Tuning an antibody against a Pseudomonas immunity protein

An arginine on a helix of this Pseudomonas immunity protein meets both chains of the starting antibody Fv. Every structure and binding outcome here is computed; nothing has been measured.

Target: MNHIKDIIINESIADVLTALAPISSQPRIDRLYTSYRFEALGTGELWNTYEKLIIDGVLARDERGRATKGPNWKEPDFITQEKYSLTEE

Starting antibody: VH: QVQLVQSGSELKKPGASVKVSCKASEYNFTKHLMNWVKQAPGQGFEWMGWINPKNGISTYAQGFTGRFVFSLDTSVSTAYLQISSLKAEDTATYYCANEKDLYIRYWGQGTTVTVSS VL: DVVMTQTPPSLPVNPGEPASISCRSSQSLSNKFEPTALHWYLQKPGQSPQLLIYKVSNRASGVPDRFSGSGSGTDFTLKISWVEAEDVGVYFCSQTFEFPLTFGGGTKLEIK

Folding the sequences together gives this model.
Amino acid sequence: MNHIKDIIINESIADVLTALAPISSQPRIDRLYTSYRFEALGTGELWNTYEKLIIDGVLARDERGRATKGPNWKEPDFITQEKYSLTEE
Amino acid sequence: QVQLVQSGSELKKPGASVKVSCKASEYNFTKHLMNWVKQAPGQGFEWMGWINPKNGISTYAQGFTGRFVFSLDTSVSTAYLQISSLKAEDTATYYCANEKDLYIRYWGQGTTVTVSS
Amino acid sequence: DVVMTQTPPSLPVNPGEPASISCRSSQSLSNKFEPTALHWYLQKPGQSPQLLIYKVSNRASGVPDRFSGSGSGTDFTLKISWVEAEDVGVYFCSQTFEFPLTFGGGTKLEIK
Repeated sequence: MNHIKDIIINESIADVLTALAPISSQPRIDRLYTSYRFEALGTGELWNTYEKLIIDGVLARDERGRATKGPNWKEPDFITQEKYSLTEE
Repeated sequence: QVQLVQSGSELKKPGASVKVSCKASEYNFTKHLMNWVKQAPGQGFEWMGWINPKNGISTYAQGFTGRFVFSLDTSVSTAYLQISSLKAEDTATYYCANEKDLYIRYWGQGTTVTVSS
Repeated sequence: DVVMTQTPPSLPVNPGEPASISCRSSQSLSNKFEPTALHWYLQKPGQSPQLLIYKVSNRASGVPDRFSGSGSGTDFTLKISWVEAEDVGVYFCSQTFEFPLTFGGGTKLEIK
């Protein structure tokens, strides 16, 4: 079952980025939104949310510019509430 | 059935340009990324990048950021690959390929570009 | 870039015999949110590639059930439980998990 499509469609951009950005590259996240929720990419909302999460300390950047968990990072509700069946790493 | 029909094969001299077309049918052209893939003789497949038909924005793989340009004409459901300043190393078969659910589903028949003095 | 290492490069088989093709990735092709993004294609002589298996083990529409895919982590296998003459061609794996997309080097299946 492809739960990532449902996650992209149903969850807020902020929650999706909080969960995915520390473990996925930006081109890969852009591809997910292009495929399933293009309006977020096309309007710039995805990029703006990404930057806001950095500013708010939810995400941070390492020395190479890659997103990491920031000091205010918190696991999003759709994960802690087990809203989806997720594949173990 | 989904069909991707590419333009015919071309013989070119170094320094020339070529434009490969890829006409799509039997699906909503604007809902799926269009990929371009190179297969050089005796080598495997190399992903060149994609173009997003919703907004016309291209993403290129690192080796394809210069002389290679993707474009579209949504009114005729056609994607294009243009290669300028052709080099011998550009000799290859070029495929367009559509994507759905994060994997390539259908490939065009390929267009062989031969660059020879 | 994710390197896809495919073995064997050439696979001669008699009709009716099983065949097995290996694909190894240089890193994991999944995370806890996404299914493993490993796919298999067949390019028959003179034809364009066609999708056989997507996301490790899912057969594409119209693909016979003698084709199966398996694997996890970085090691993946395509199996043909019995080979028919129409199966001749080049098989290759592909990953769509990480940018850029990458392909295995191919396995040429031939009838002995």

That arginine is Arg31. Numbering is sequential along each chain, and residues not marked heavy-chain or light-chain are the target's.

Suppose light-chain E98L replaces a CDR-L3 glutamate that grazes Ser25 and Arg28. Would the antibody become a poorer binder?

Prediction: Yes, a poorer one. No reliable pose emerges. Leucine may suit this polar, positive edge less than an acid does.

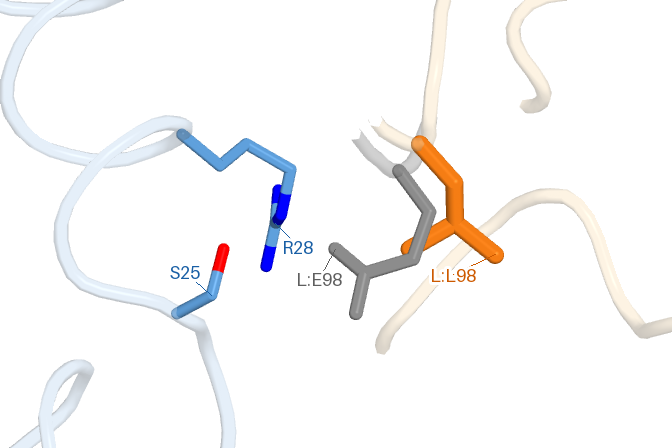
Light-chain E98L near Ser25 and Arg28, with the old side chain gray, the new one orange and target residues blue. Each close-up shows one of several predicted models, with close polar atoms joined by dashes; a bond that most other predictions lack is treated as absent in the text.

Heavy-chain Asp101 in CDR-H3 brushes Tyr36, while light-chain Phe97 rests against Arg28 and hydrogen-bonds to it through its backbone. Does heavy-chain D101L with light-chain F97E retain, exceed or fall short of the starting binding?

Prediction: It falls far short, with no dependable pose. Losing the ring against Arg28 may hurt, but either mutation could be responsible.

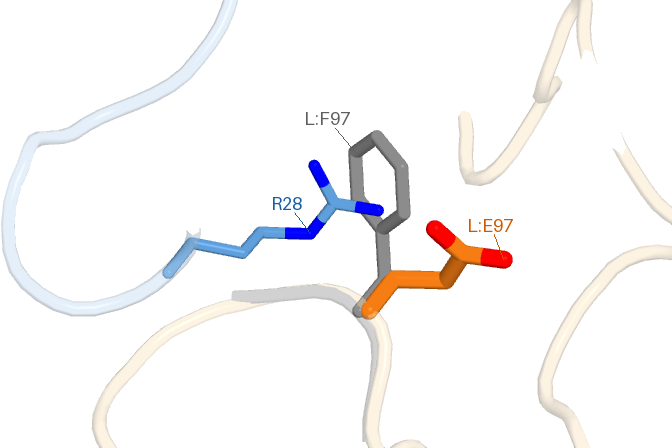
Light-chain F97E, overlaid on the earlier pose, beside Arg28.

Heavy-chain Glu99 in CDR-H3 forms a salt bridge with Arg31. Does E99W bind more tightly or more loosely?

Prediction: More loosely, and its placement is uncertain. Tryptophan adds bulk and removes the arginine's charge partner, which probably explains the loss.

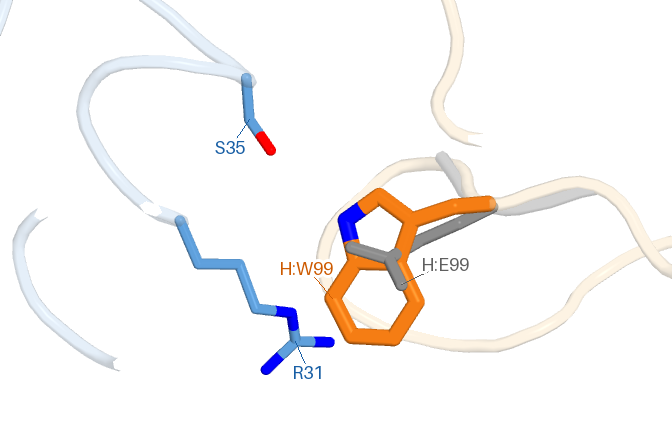
Heavy-chain E99W, overlaid on the earlier pose, near Arg31 and Ser35.

Is heavy-chain D101A with light-chain K55D a downgrade? The old residues only skim Tyr36 and Asn2, respectively.

Prediction: No, essentially a lateral move, and it is not kept. Neither new residue holds a steady contact, suggesting that these fringe positions contribute little.

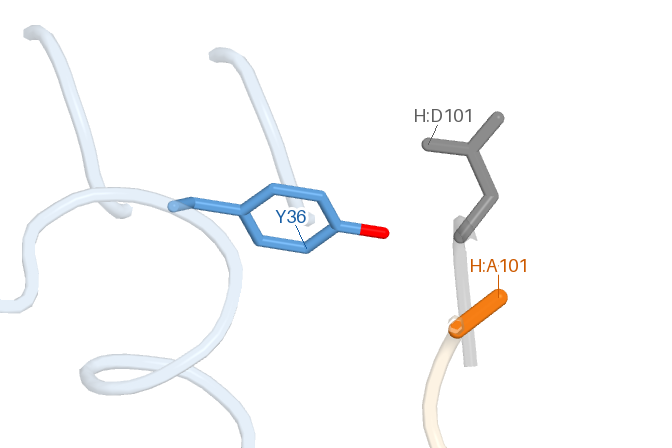
Heavy-chain D101A near Tyr36.

Light-chain Glu34 in CDR-L1 lies against Ile4 and Leu32 and pairs with Arg28. What happens to binding with E34Y?

Prediction: It is roughly unchanged, so the starting design stays. Tyrosine hydrogen-bonds to Ser24 and packs against Arg28 and Leu32, perhaps offsetting the lost salt bridge.

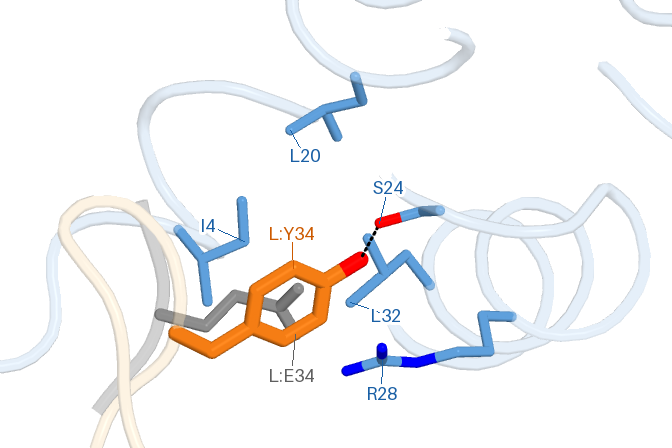
Light-chain E34Y among Ile4, Leu20, Ser24, Arg28 and Leu32.

Heavy-chain Leu102 in CDR-H3 nestles against Arg31, Leu32 and Tyr36, its backbone bonding to Arg31. Suppose L102R accompanies light-chain E34Q, which alters Arg28's partner. Is the binder poorer?

Prediction: Yes, far poorer, without a credible pose. Adding a positive charge and removing a negative one probably both work against this arginine-bearing surface.

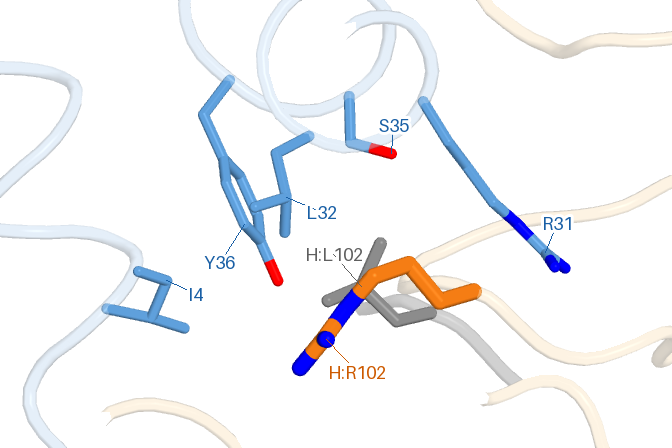
Heavy-chain L102R near Arg31, Leu32, Ser35 and Tyr36.

Heavy-chain Asn52 in CDR-H2 just reaches Thr34 and Phe38. Does N52K retain, exceed or fall short of the starting binding?

Prediction: It exceeds it and becomes the best design so far. Lysine forms a salt bridge with Asp30, and both packs against and hydrogen-bonds to Thr34. Its length apparently brings a charge within reach of an unused acid.

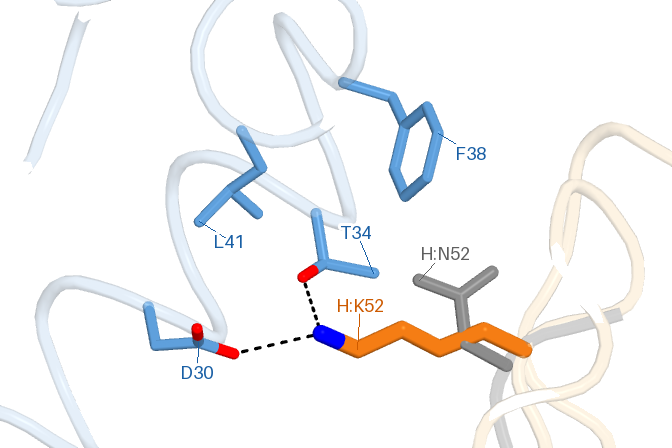
Heavy-chain N52K with Asp30, Thr34, Phe38 and Leu41.

With Lys52 in the heavy chain, does changing heavy-chain Asp101, still brushing Tyr36, through D101R tighten or loosen binding?

Prediction: It loosens it. Arginine makes the same faint contact, so contacts do not explain the loss; extra positive charge may be unwelcome here.

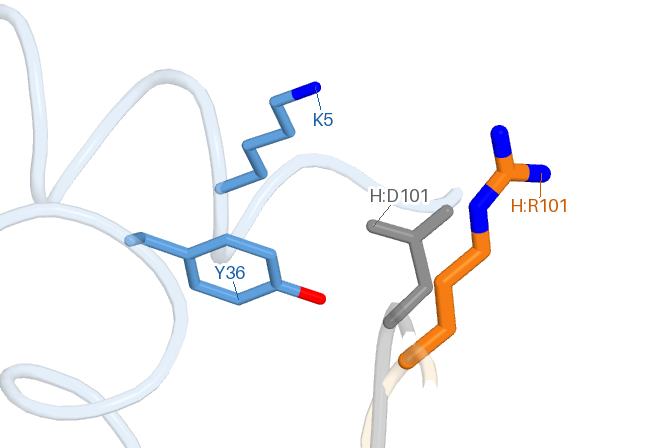
Heavy-chain D101R near Lys5 and Tyr36.

Light-chain Phe33 in CDR-L1 fills a hydrophobic patch of Ala19, Leu20, Ile23, Ile79 and Leu86. Is F33T, together with heavy-chain D101W beside Tyr36, a downgrade?

Prediction: Yes, a large one, with no trustworthy pose. Threonine is probably too small and polar for the patch, though the tryptophan may share the blame.

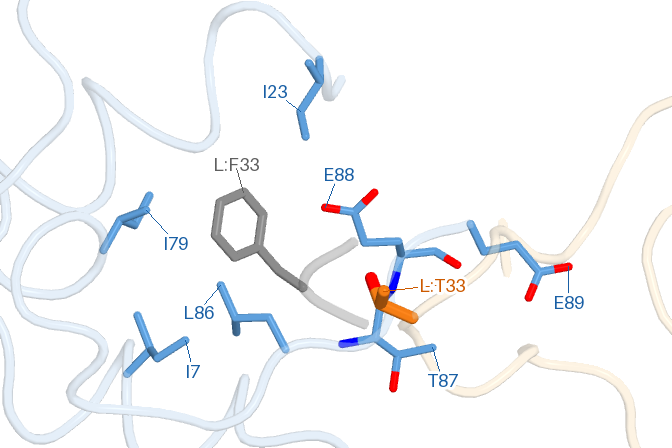
Light-chain F33T, overlaid on the earlier pose, near Ile23, Ile79 and Leu86.

What happens if light-chain E34M replaces the glutamate touching Ile4, Leu32 and Arg28?

Prediction: Binding gets weaker. Methionine packs against all three but loses the salt bridge. Unlike tyrosine, it gains no hydrogen bond, suggesting that packing alone is insufficient here.

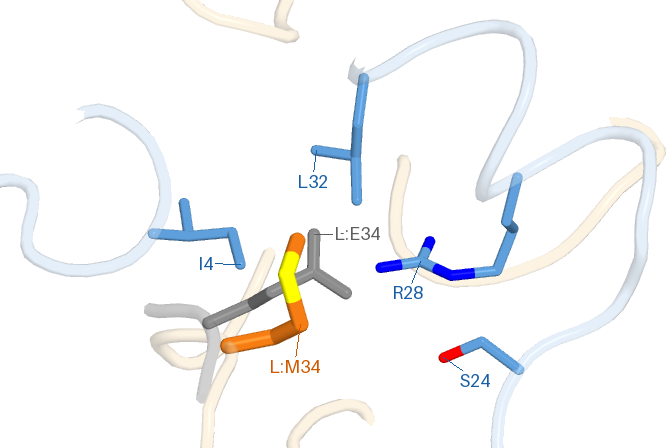
Light-chain E34M among Ile4, Ser24, Arg28 and Leu32.

Heavy-chain Lys54 in CDR-H2 leans on Phe38, and heavy-chain Leu102 on Arg31, Leu32 and Tyr36. Would K54R with L102K make a poorer binder?

Prediction: Yes, a poorer one. The new arginine keeps the Phe38 contact, while the new lysine loses Tyr36 and brings positive charge near Arg31. That makes L102K the likelier cause, although this step does not isolate it.

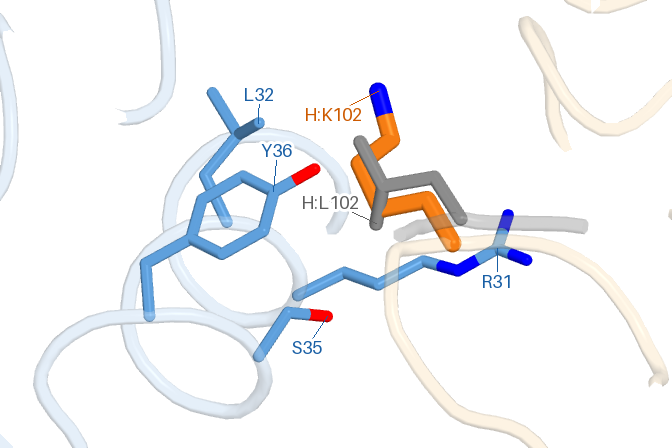
Heavy-chain L102K near Arg31, Leu32, Ser35 and Tyr36.

Heavy-chain Trp50 in CDR-H2 lies against Arg31; light-chain Ser30 has no lasting contact. Does heavy-chain W50G with light-chain S30V retain, exceed or fall short of the best design so far?

Prediction: It falls far short, and no convincing pose is found. Glycine removes the aromatic surface beside the arginine, plausibly the main cost, though valine could contribute.

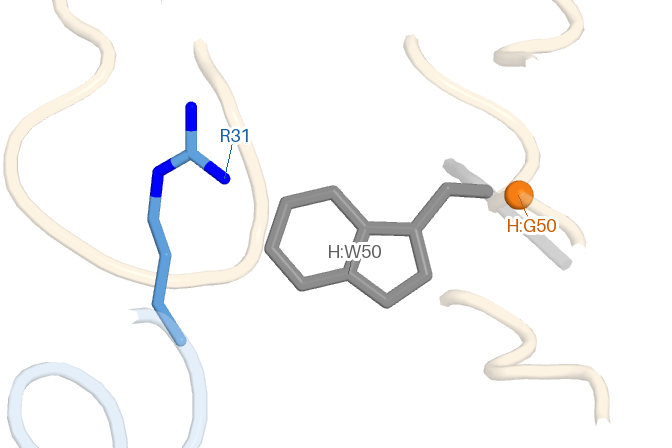
Heavy-chain W50G beside Arg31.

Does heavy-chain K54R, at the Phe38 contact, with light-chain F33L, in the patch around Leu20 and Ile23, bind more tightly or more loosely?

Prediction: More tightly, and both mutations are carried forward. The arginine stays on Phe38, and leucine keeps the patch except Ile79. Light-chain Asn31 now hydrogen-bonds to the Ile23 backbone, while light-chain Glu34 trades Leu32 for Leu20 and bonds to Ser24. A smaller hydrophobic residue may let CDR-L1 settle better, but credit cannot be divided.

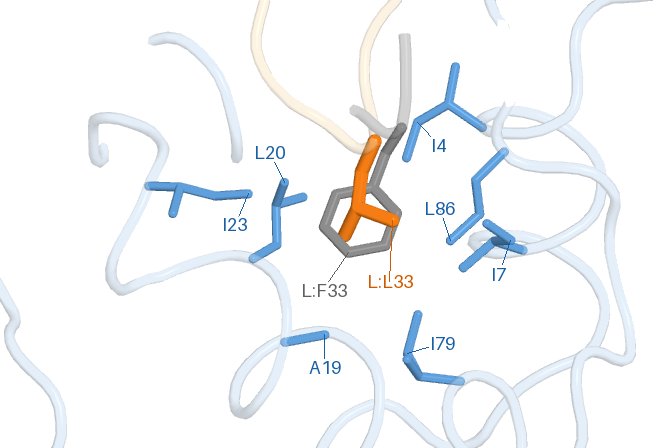
Light-chain F33L among Ala19, Leu20, Ile23, Ile79 and Leu86.

Light-chain Ala37 in CDR-L1 makes no steady contact, and light-chain Phe99 in CDR-L3 rests on Pro27. Is A37E with F99D a downgrade?

Prediction: No, an upgrade, and both are kept. The glutamate packs against Arg28 and forms a salt bridge with it; the aspartate retains Pro27 and pairs with Arg31. These charge pairs together seem to outweigh lost hydrogen bonds to Arg31 and Tyr36.

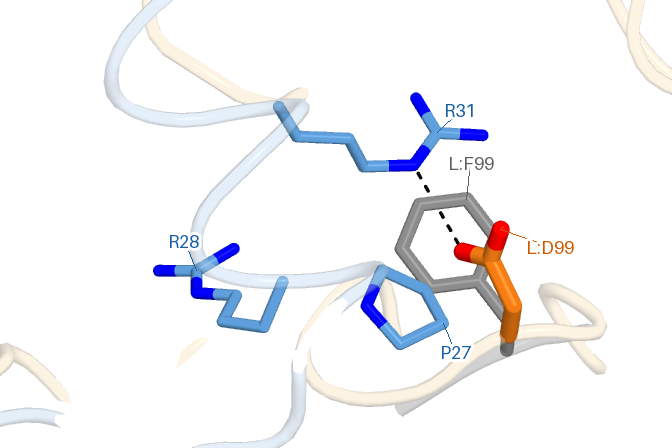
Light-chain F99D with Pro27, Arg28 and Arg31.

Heavy-chain Leu102 now touches Arg28, Arg31, Leu32 and Tyr36, and the backbone of light-chain Thr96 bonds to Arg28. What happens with heavy-chain L102R and light-chain T96I?

Prediction: Binding gets much weaker. The new arginine keeps most of the packing but sits close to Arg28 and Arg31, probably repelling them. Isoleucine lacks the backbone bond and only grazes Arg31, so it may add to the loss.

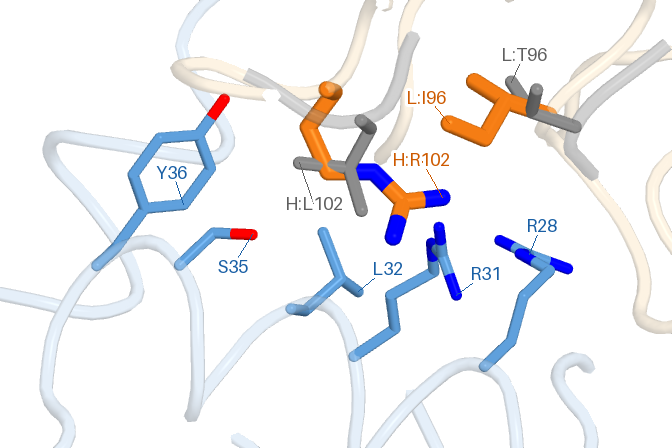
Heavy-chain L102R and light-chain T96I near Arg28, Arg31, Leu32, Ser35 and Tyr36.

The best design overall carries heavy-chain N52K and K54R with light-chain F33L, A37E and F99D. It is predicted to bind far better than the start, with a confidently modelled interface in which heavy-chain Arg54 also pairs with Glu39.

Final antibody: VH: QVQLVQSGSELKKPGASVKVSCKASEYNFTKHLMNWVKQAPGQGFEWMGWIKPRNGISTYAQGFTGRFVFSLDTSVSTAYLQISSLKAEDTATYYCANEKDLYIRYWGQGTTVTVSS VL: DVVMTQTPPSLPVNPGEPASISCRSSQSLSNKLEPTELHWYLQKPGQSPQLLIYKVSNRASGVPDRFSGSGSGTDFTLKISWVEAEDVGVYFCSQTFEDPLTFGGGTKLEIK

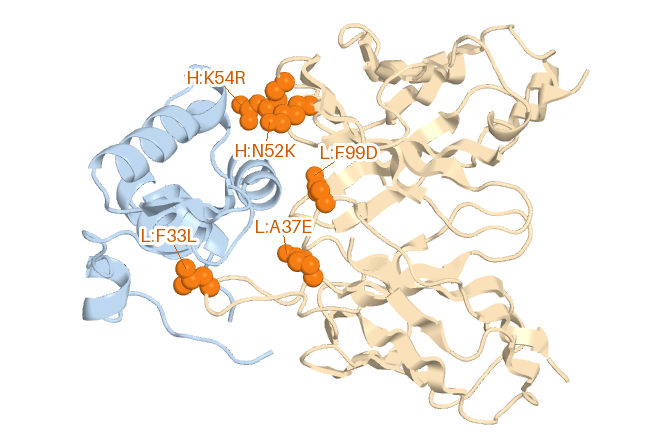
The final complex, with the target pale blue, the antibody pale orange and mutated side chains as orange spheres.

What does this target want from a binder? The predictions favor acids around Arg28 and Arg31, at heavy-chain 99 and light-chain 34, 37 and 99, with tyrosine tolerated at light-chain 34 and glutamate retained at light-chain 98. They favor rings against those arginines at heavy-chain 50 and light-chain 97, and leucines at heavy-chain 102 and light-chain 33, although these preferences rest on paired mutations. Positive charge is favored toward the target's acids, notably lysine at heavy-chain 52 facing Asp30. The changes to avoid are positive charge at heavy-chain 101 or 102, purely hydrophobic replacements for the acids, and stripping away the main hydrophobic contacts.